The target is a gene transfer agent family protein from Maritimibacter: MGKGMDPRSRKTFEADGKTWTLQFTTNALVELEEAVGKKIDAFLEAESHSLKDLRTMFWAGLIEHHPEVTQKQAGDIIDAAGGLEAIMGIINGAMTASLPEADAEDGSKGGAVGNGKAAA

The starting binder is a nanobody, numbered sequentially along its chain: EVQLVESGGGLVQPGGSLRLSCTTSTSSFRYYTMGWYRQAPGKQRELVASIGFINYTTYADSMKGRFTISRDNARNTVFLEMNNLTTEDTAVYYCNAYREGRYRDASNYWGQGTQVTVSS

The predicted pose of the binder on its target:
Amino acid sequence: MGKGMDPRSRKTFEADGKTWTLQFTTNALVELEEAVGKKIDAFLEAESHSLKDLRTMFWAGLIEHHPEVTQKQAGDIIDAAGGLEAIMGIINGAMTASLPEADAEDGSKGGAVGNGKAAA
Amino acid sequence: EVQLVESGGGLVQPGGSLRLSCTTSTSSFRYYTMGWYRQAPGKQRELVASIGFINYTTYADSMKGRFTISRDNARNTVFLEMNNLTTEDTAVYYCNAYREGRYRDASNYWGQGTQVTVSS
């Protein structure tokens, strides 16, 4: 039952000839809160984020699968992947899959998705 | 089920500007990646711009800084500011709401579209 839930929150990307895995587990979010000194809701709802904040978020998403990565190394990985633009979509997807869903059935039953496909 | 309502389209002369708006009915708006796509007659629907829940933005290369996407989470609204419009920007513009699902296919909702016509 629970096994299928995690694969969609786990995202991979290639950088420097290596496959990196990003996932915001509960422990990753705890580490992120500690590193930024804010509760996760306050952090995510900020109007903007510094480069340090974004690197810290990325680093926190790496530690479940790459526990040896430092925050400086996370910055190096961002550069190798082509900069923040290259990885921000993956970060956004992995993070939203980890957050509570107010309506777990919000159109995932396929009705609205099928409509968009038919229109295209 | 999420409903998206676009507005702000219309007829404008080349070099002009328009501001598109899209309001959504979902209480979980802030967790969606919101986007604007367009479809000209005889062409495939193409990405114009998108904005993630942490305000990460992506633009199609052809927009070259002429378009700006933004969101107002308090009003469940996403905007597209379009400047220096040309006849090649004539299309139906569609609002899109996208979110990864935890246990099933991603949620993907489309508006009905708003016509933008750039003509002298």
């Amino acid at each position: 039952m629970g096994k299928g839930m995690d694969p969609r929150s786990r995202k991979t990307f290639e950088a420097d000839g290596k496959t990196w895995t990003l996932q915001f587990t509960t422990n990753a979010l705890v580490e992120l809160e500690e590193a930024v000194g804010k509760k996760i809701d306050a952090f995510l709802e900020a109007e903007s984020h510094s480069l340090k904040d974004l690197r810290t978020m990325f680093w926190a998403g790496l530690i479940e699968h790459h526990p040896e990565v430092t925050q400086k190394q996370a910055g190096d990985i961002i550069d190798a992947a082509g900069g923040l633009e290259a990885i921000m979509g993956i970060i956004n997807g992995a993070m939203t899959a980890s957050l509570p869903e107010a309506d777990a059935e919000d159109g995932s039953k396929g009705g609205a998705v099928g409509n968009g496909k038919a229109a295209a | 089920e999420v409903q998206l309502v676009e507005s702000g389209g219309g007829l404008v002369q080349p070099g002009g500007s328009l501001r598109l708006s899209c309001t959504t009915s979902t209480s979980s708006f802030r967790y969606y990646t919101m986007g604007w796509y367009r479809q000209a007659p005889g062409k495939q629907r193409e990405l114009v711009a998108s904005i993630g829940f942490i305000n990460y933005t992506t633009y199609a290369d052809s927009m070259k800084g002429r378009f700006t996407i933004s969101r107002d989470n308090a009003r469940n609204t996403v905007f597209l500011e379009m400047n220096n419009l040309t006849t090649e920007d004539t299309a139906v513009y569609y609002c899109n709401a996208y979110r990864e699902g935890r246990y099933r296919d991603a949620s993907n909702y489309w508006g009905q579209g708003t016509q933008v016509t750039v003509s002298s």

Every structure and binding outcome here comes from prediction, not from measurement.

## Candidate 1

With T33W in CDR1, the binder is predicted to bind about as before. Threonine hydrogen-bonds to target N92, whereas tryptophan lies against N92, G89 and M88. The added packing may offset the lost bond, but the starting design remains the running best.

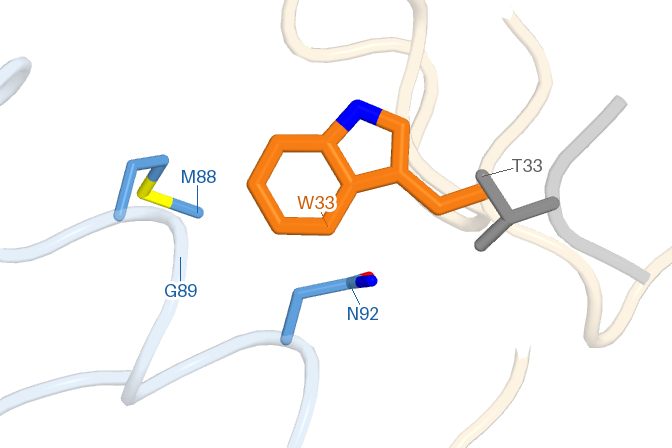
T33W near target M88, G89 and N92, with the old side chain gray, the new one orange and target residues blue. Dashes in these pictures mark polar contacts in a single prediction; the text counts only contacts that most of the models share.

## Candidate 2

Carrying Y32L, the binder forms a modelled interaction that roughly matches that of the running best. Neither side chain makes lasting contact with the target, which may explain the tolerance even though the binder repositions. The mutation is dropped.

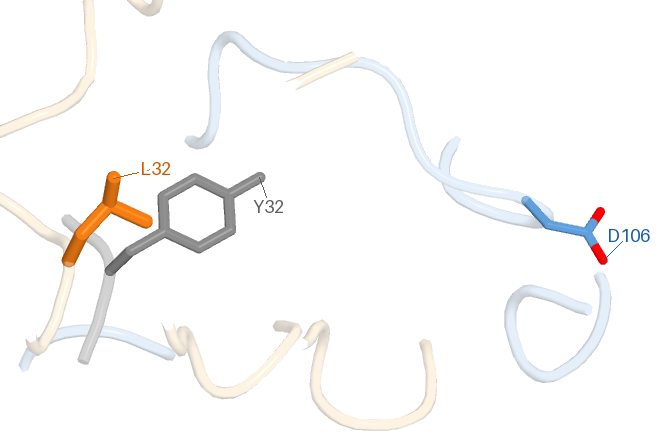
Y32L with target D106.

## Candidate 3

G101H+D105P seems, in the models, to enhance affinity greatly. In CDR3, glycine only grazes the target, while histidine packs and hydrogen-bonds with target E101. Proline replaces an aspartate with no stable contact and just brushes target R8, though its ring may stiffen the loop. Neither mutation can be credited alone, and both enter the running best.

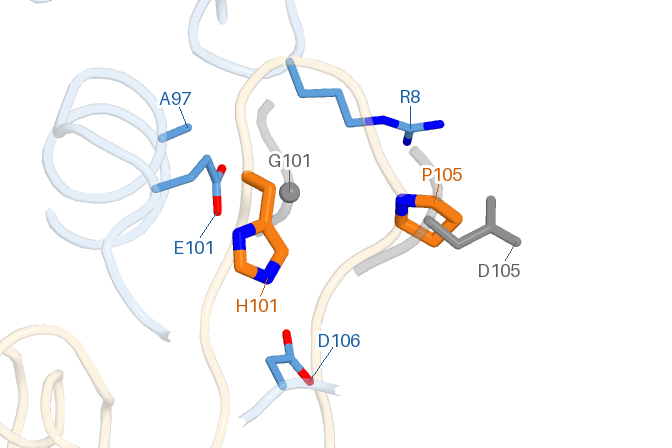
G101H+D105P with target R8, A97, E101 and D106.

## Candidate 4

With N55H in CDR2, predicted binding holds steady. Histidine keeps asparagine's packing against target E47 but gives up its hydrogen bonds to the backbone of A46 and E47. Binder residues 33 and 53 regain bonds to target N92 that the previous candidate lost, perhaps balancing the exchange. N55 stays for now.

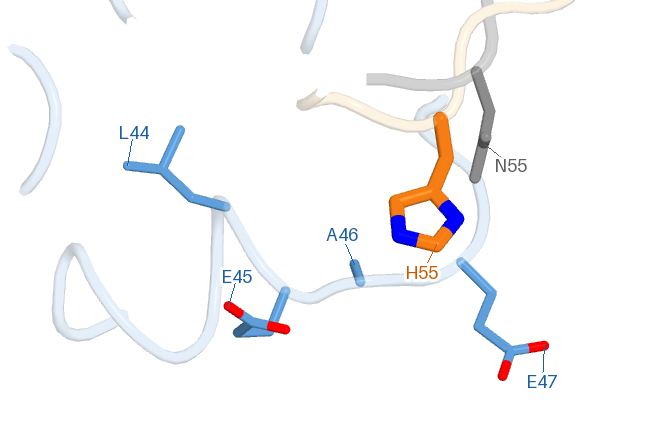
N55H beside target L44, E45, A46 and E47.

## Candidate 5

Taken alone, F53I is expected to bind more tightly than the running best. Phenylalanine spreads across target L44, N92, M95, T96 and L99, while isoleucine packs against just M95 and T96. However, its backbone hydrogen-bonds to N92, as does binder T33. The smaller hydrophobic side chain may let CDR2 sit better against this helix, and it is carried forward.

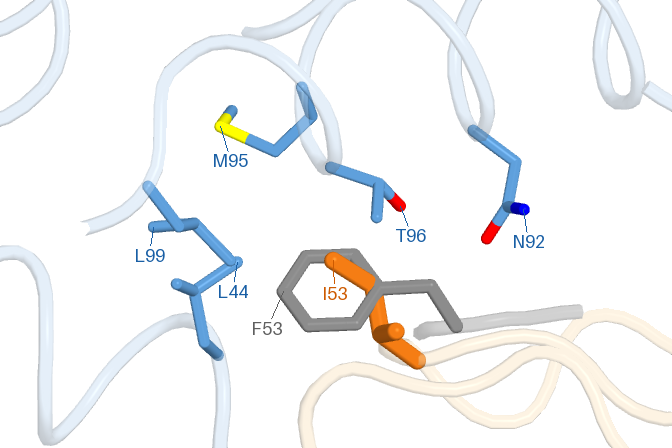
F53I among target L44, N92, M95, T96 and L99.

## Candidate 6

Once Y32F+N55H+S107E is adopted, the binder is predicted to hold the target more tightly. H55 trades a hydrogen bond to the target E47 backbone for packing against A46 and E47, and neighbouring I54 gains a backbone hydrogen bond to target H49. F32 and E107 make little or no contact. N55H was neutral earlier, so the gain may depend on its new context or its companions. All three join the running best.

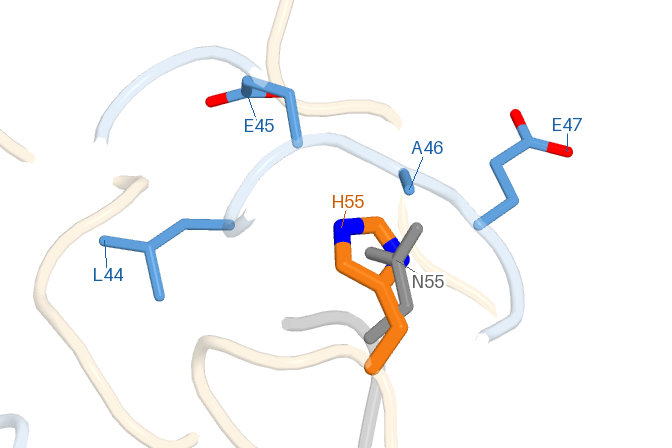
N55H with target L44, E45, A46 and E47.

## Candidate 7

Carrying S28T+H55F+Y103R, the binder forms a far weaker modelled interaction than the running best. Y103 rests on target M5 and P7 and bonds to R8 through its backbone, whereas arginine only grazes target E101. F55 packs where histidine did, and T28 has no lasting contact. The binder shifts and loses the I54 bond to target H49. Removing the tyrosine is a plausible but untested cause, and the set is discarded.

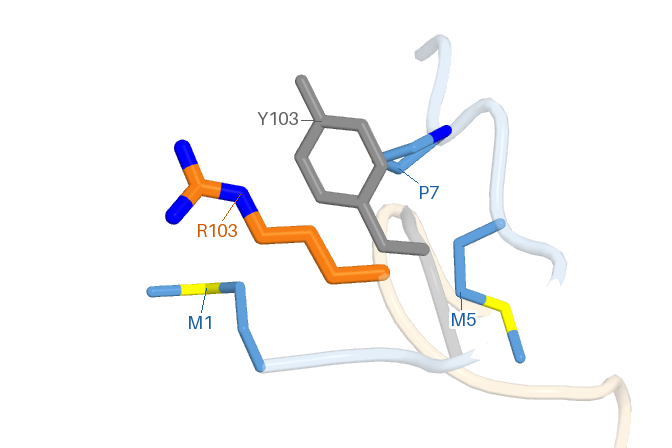
Y103R with target M1, M5 and P7, the old binder overlaid on the new pose.

## Candidate 8

R102L seems to diminish predicted affinity sharply. Arginine packs against target P7, pairs backbones with R8 and hydrogen-bonds to the S98 backbone. Leucine loses all of these, meeting target S9 and A97 instead as the binder moves. A long, basic side chain probably helps hold CDR3 in register, and R102 stays.

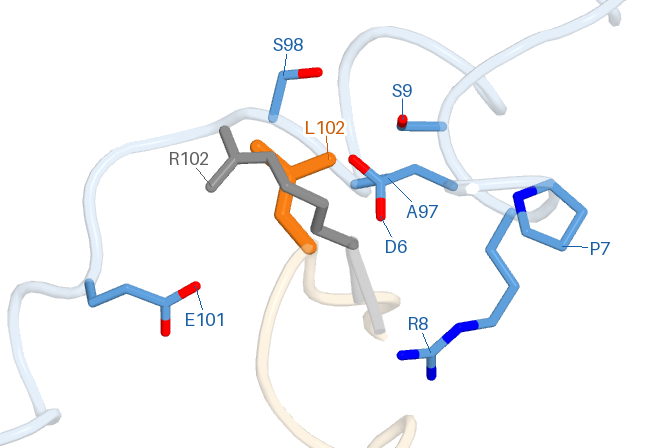
R102L with target P7, R8, S9, A97 and S98.

## Candidate 9

With Y31L+H55F, predicted binding deteriorates. L31 still touches target L99 and F55 still touches A46 and E47, so their own contacts do not explain the decline. The binder does shift, losing the I54 bond to target H49 and the packing of framework N73 against target E45. Neither mutation is kept.

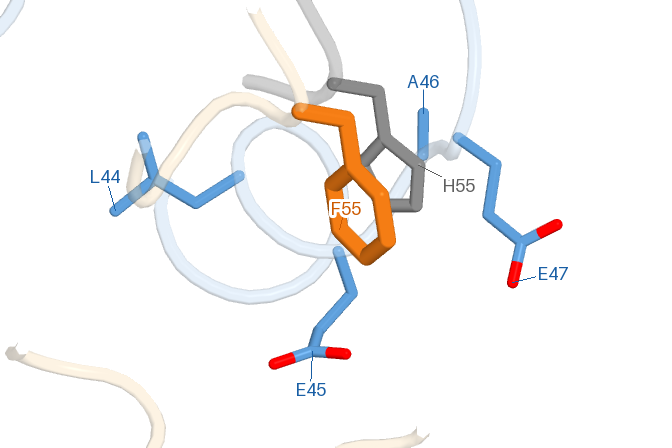
H55F beside target L44, E45, A46 and E47.

## Candidate 10

The S28R+Y31V+P105G variant is expected to bind less tightly than the running best. R28 finds no stable partner, V31 keeps tyrosine's contact with target L99, and G105 still brushes target R8. Backbone bonds from I54 to target H49 and from H101 to target R8 disappear. A smaller residue 31 or a floppier CDR3 could be responsible, and the set is dropped.

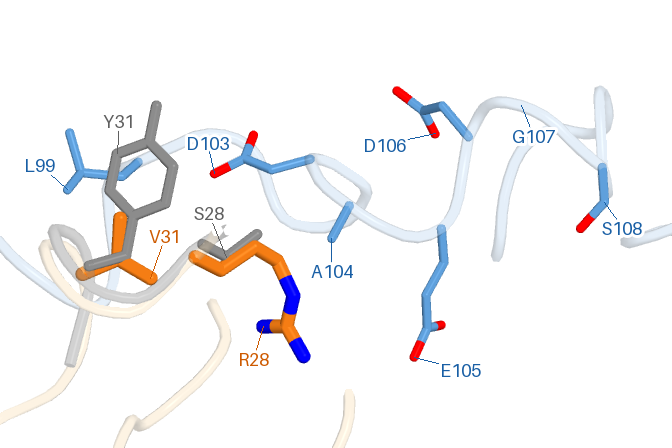
S28R+Y31V near target L99 and residues D103 to S108.

## Candidate 11

Once R30Y+R102H is introduced, the binder is predicted to bind far more loosely. R30 forms salt bridges with target D41 and E45, which neutral tyrosine can only pack against. H102 bonds to target A97 and E101 but, like leucine, loses P7 and R8 as the binder shifts. Either loss could be costly, and both arginines stay.

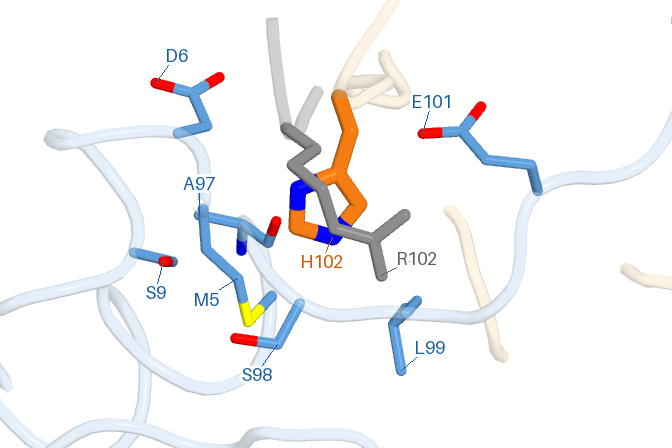
R102H with target S9, A97, S98, L99 and E101.

## Candidate 12

Carrying H55P+R104S+P105D, the binder forms a much weaker computed interaction. P55 leaves target A46 and E47 for H49, and proline may distort CDR2. S104 keeps a backbone bond to target R8 but loses arginine's salt bridges to target E101 and D103. D105 gains a salt bridge with R8, apparently too little compensation. The running best is unchanged.

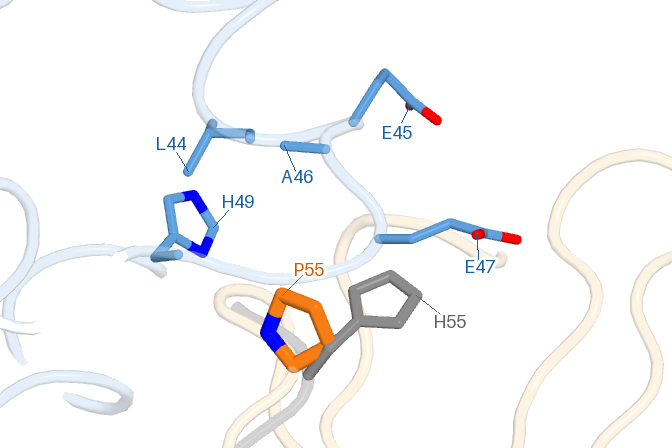
H55P with target A46, E47 and H49.

## Candidate 13

H55F+E100Q seems to reduce modelled affinity severely. Glutamine lacks the charge for E100's salt bridge with target K11 and rests against R8 instead, while binder R102 loses target P7 and R8. F55 keeps histidine's packing, yet I54 again loses its bond to target H49. All three H55F candidates so far fare worse, though none isolates it. Both mutations are discarded.

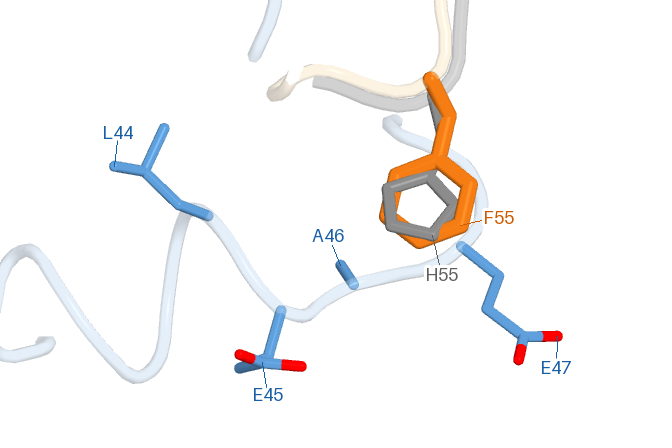
H55F next to target L44, E45, A46 and E47.

## Candidate 14

With R102K+R104S, predicted binding stays about level. Unlike leucine and histidine, lysine preserves the contacts with target P7 and R8, and its backbone also bonds to A97. S104 again gives up the salt bridges, which suggests they are dispensable, at least alongside K102. The pair is not adopted.

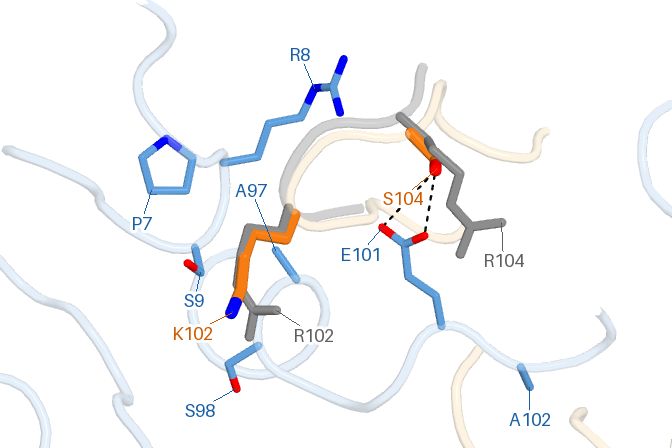
R102K+R104S with target P7, R8, A97, S98 and E101.

## Candidate 15

The S27G+Y56W+R102K variant is expected to bind more tightly than the running best. Y56 packs against target M88 alone, while the larger tryptophan also covers target L54, L84 and E85, a mostly hydrophobic patch. K102 keeps target P7 and R8 and adds a backbone bond to E101, and G27 makes no lasting contact. The tryptophan is a likely contributor, though it is not tested alone. All three are carried forward.

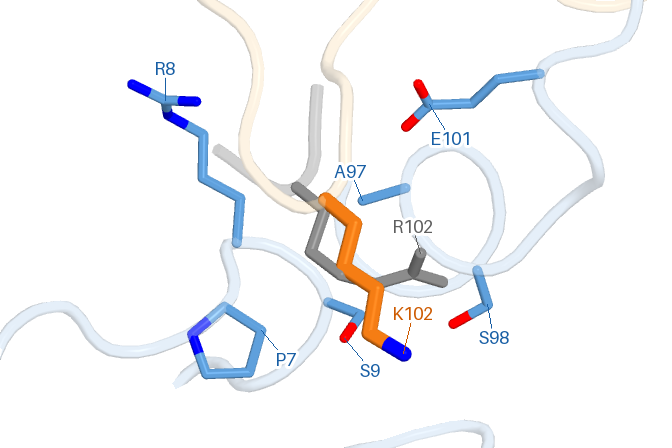
R102K with target P7, R8, S98 and E101.

## Candidate 16

Once I53E is made, the binder is predicted to bind much more loosely. Glutamate keeps the backbone bond to target N92, hydrogen-bonds to T96 and touches L99, but loses isoleucine's packing against M95 and T96. Placing a charge in this largely nonpolar site probably costs more than the new bond returns. I53 stays.

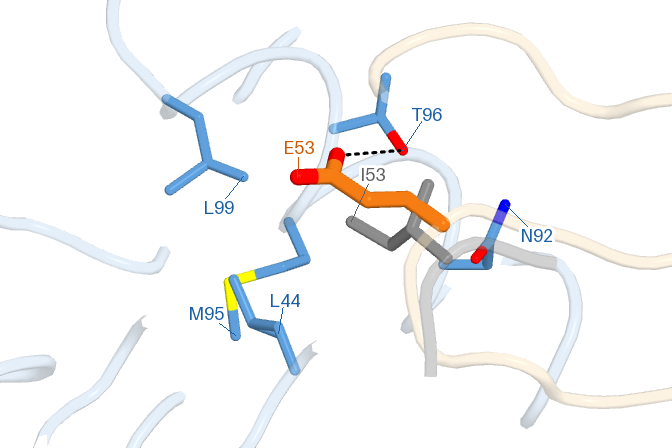
I53E among target L44, N92, M95, T96 and L99.

## Candidate 17

Carrying T33Y, the binder forms a far weaker modelled interaction than the running best. Tyrosine loses threonine's hydrogen bond to target N92 and scarcely reaches that residue. Tryptophan, in the starting design, replaced the bond with packing, so the problem may be the lack of any substitute. T33 is retained.

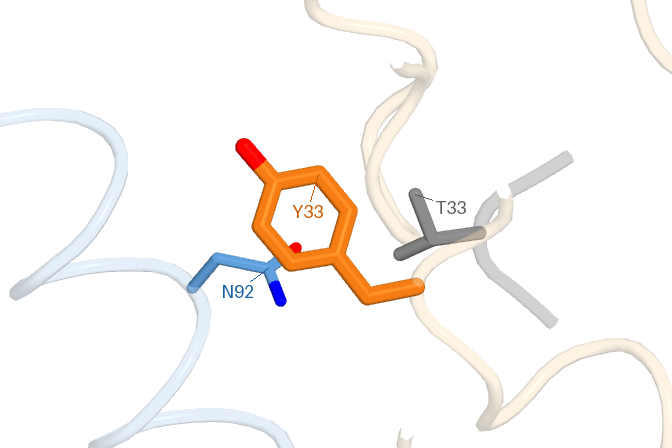
T33Y with target N92.

## What the predictions favor

Candidate 15 is the best overall, with a confidently modelled interface and far stronger predicted binding than the start. It carries S27G+Y32F+F53I+N55H+Y56W+G101H+R102K+D105P+S107E.

Its sequence is: EVQLVESGGGLVQPGGSLRLSCTTSTGSFRYFTMGWYRQAPGKQRELVASIGIIHWTTYADSMKGRFTISRDNARNTVFLEMNNLTTEDTAVYYCNAYREHKYRPAENYWGQGTQVTVSS

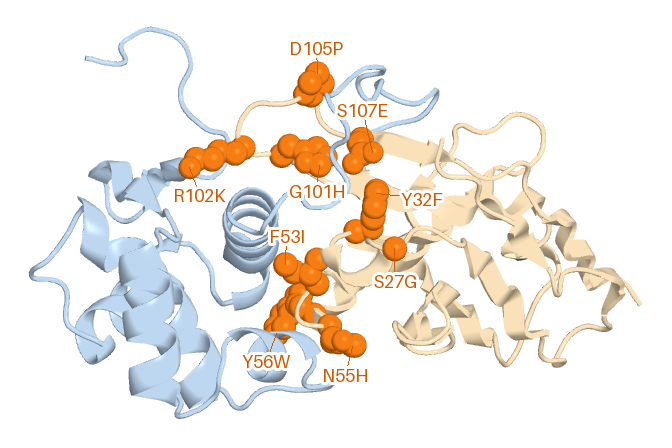
The final complex, with the target pale blue, the binder pale orange and side chains that differ from the start as orange spheres.

Against the target's helices, the predictions favor hydrophobic CDR2 side chains: a compact isoleucine at 53 on M95 and T96, I54 on L44, M57 and M88, and tryptophan at 56 on the patch around L84. Histidine suits binder position 55, where the better designs also keep the neighbouring backbone bond to target H49. In CDR1, they favor threonine at 33 for target N92, a positive charge at 30 for D41 and tyrosine at 31 against L99.

In CDR3, they favor an acid at 100 for target K11, histidine at 101 against target E101, lysine or arginine at 102, tyrosine at 103 on target P7, and proline at 105. Many of these preferences rest on combined mutations and are correspondingly less certain.

The clearest things to avoid are glutamate at binder position 53, tyrosine at 33 and leucine at 102. Phenylalanine or proline at 55, smaller residues at 31 and histidine at 102 are also suspect. Extra contacts alone are not enough: the predictions favor those that preserve the backbone bonds to target R8, H49 and N92.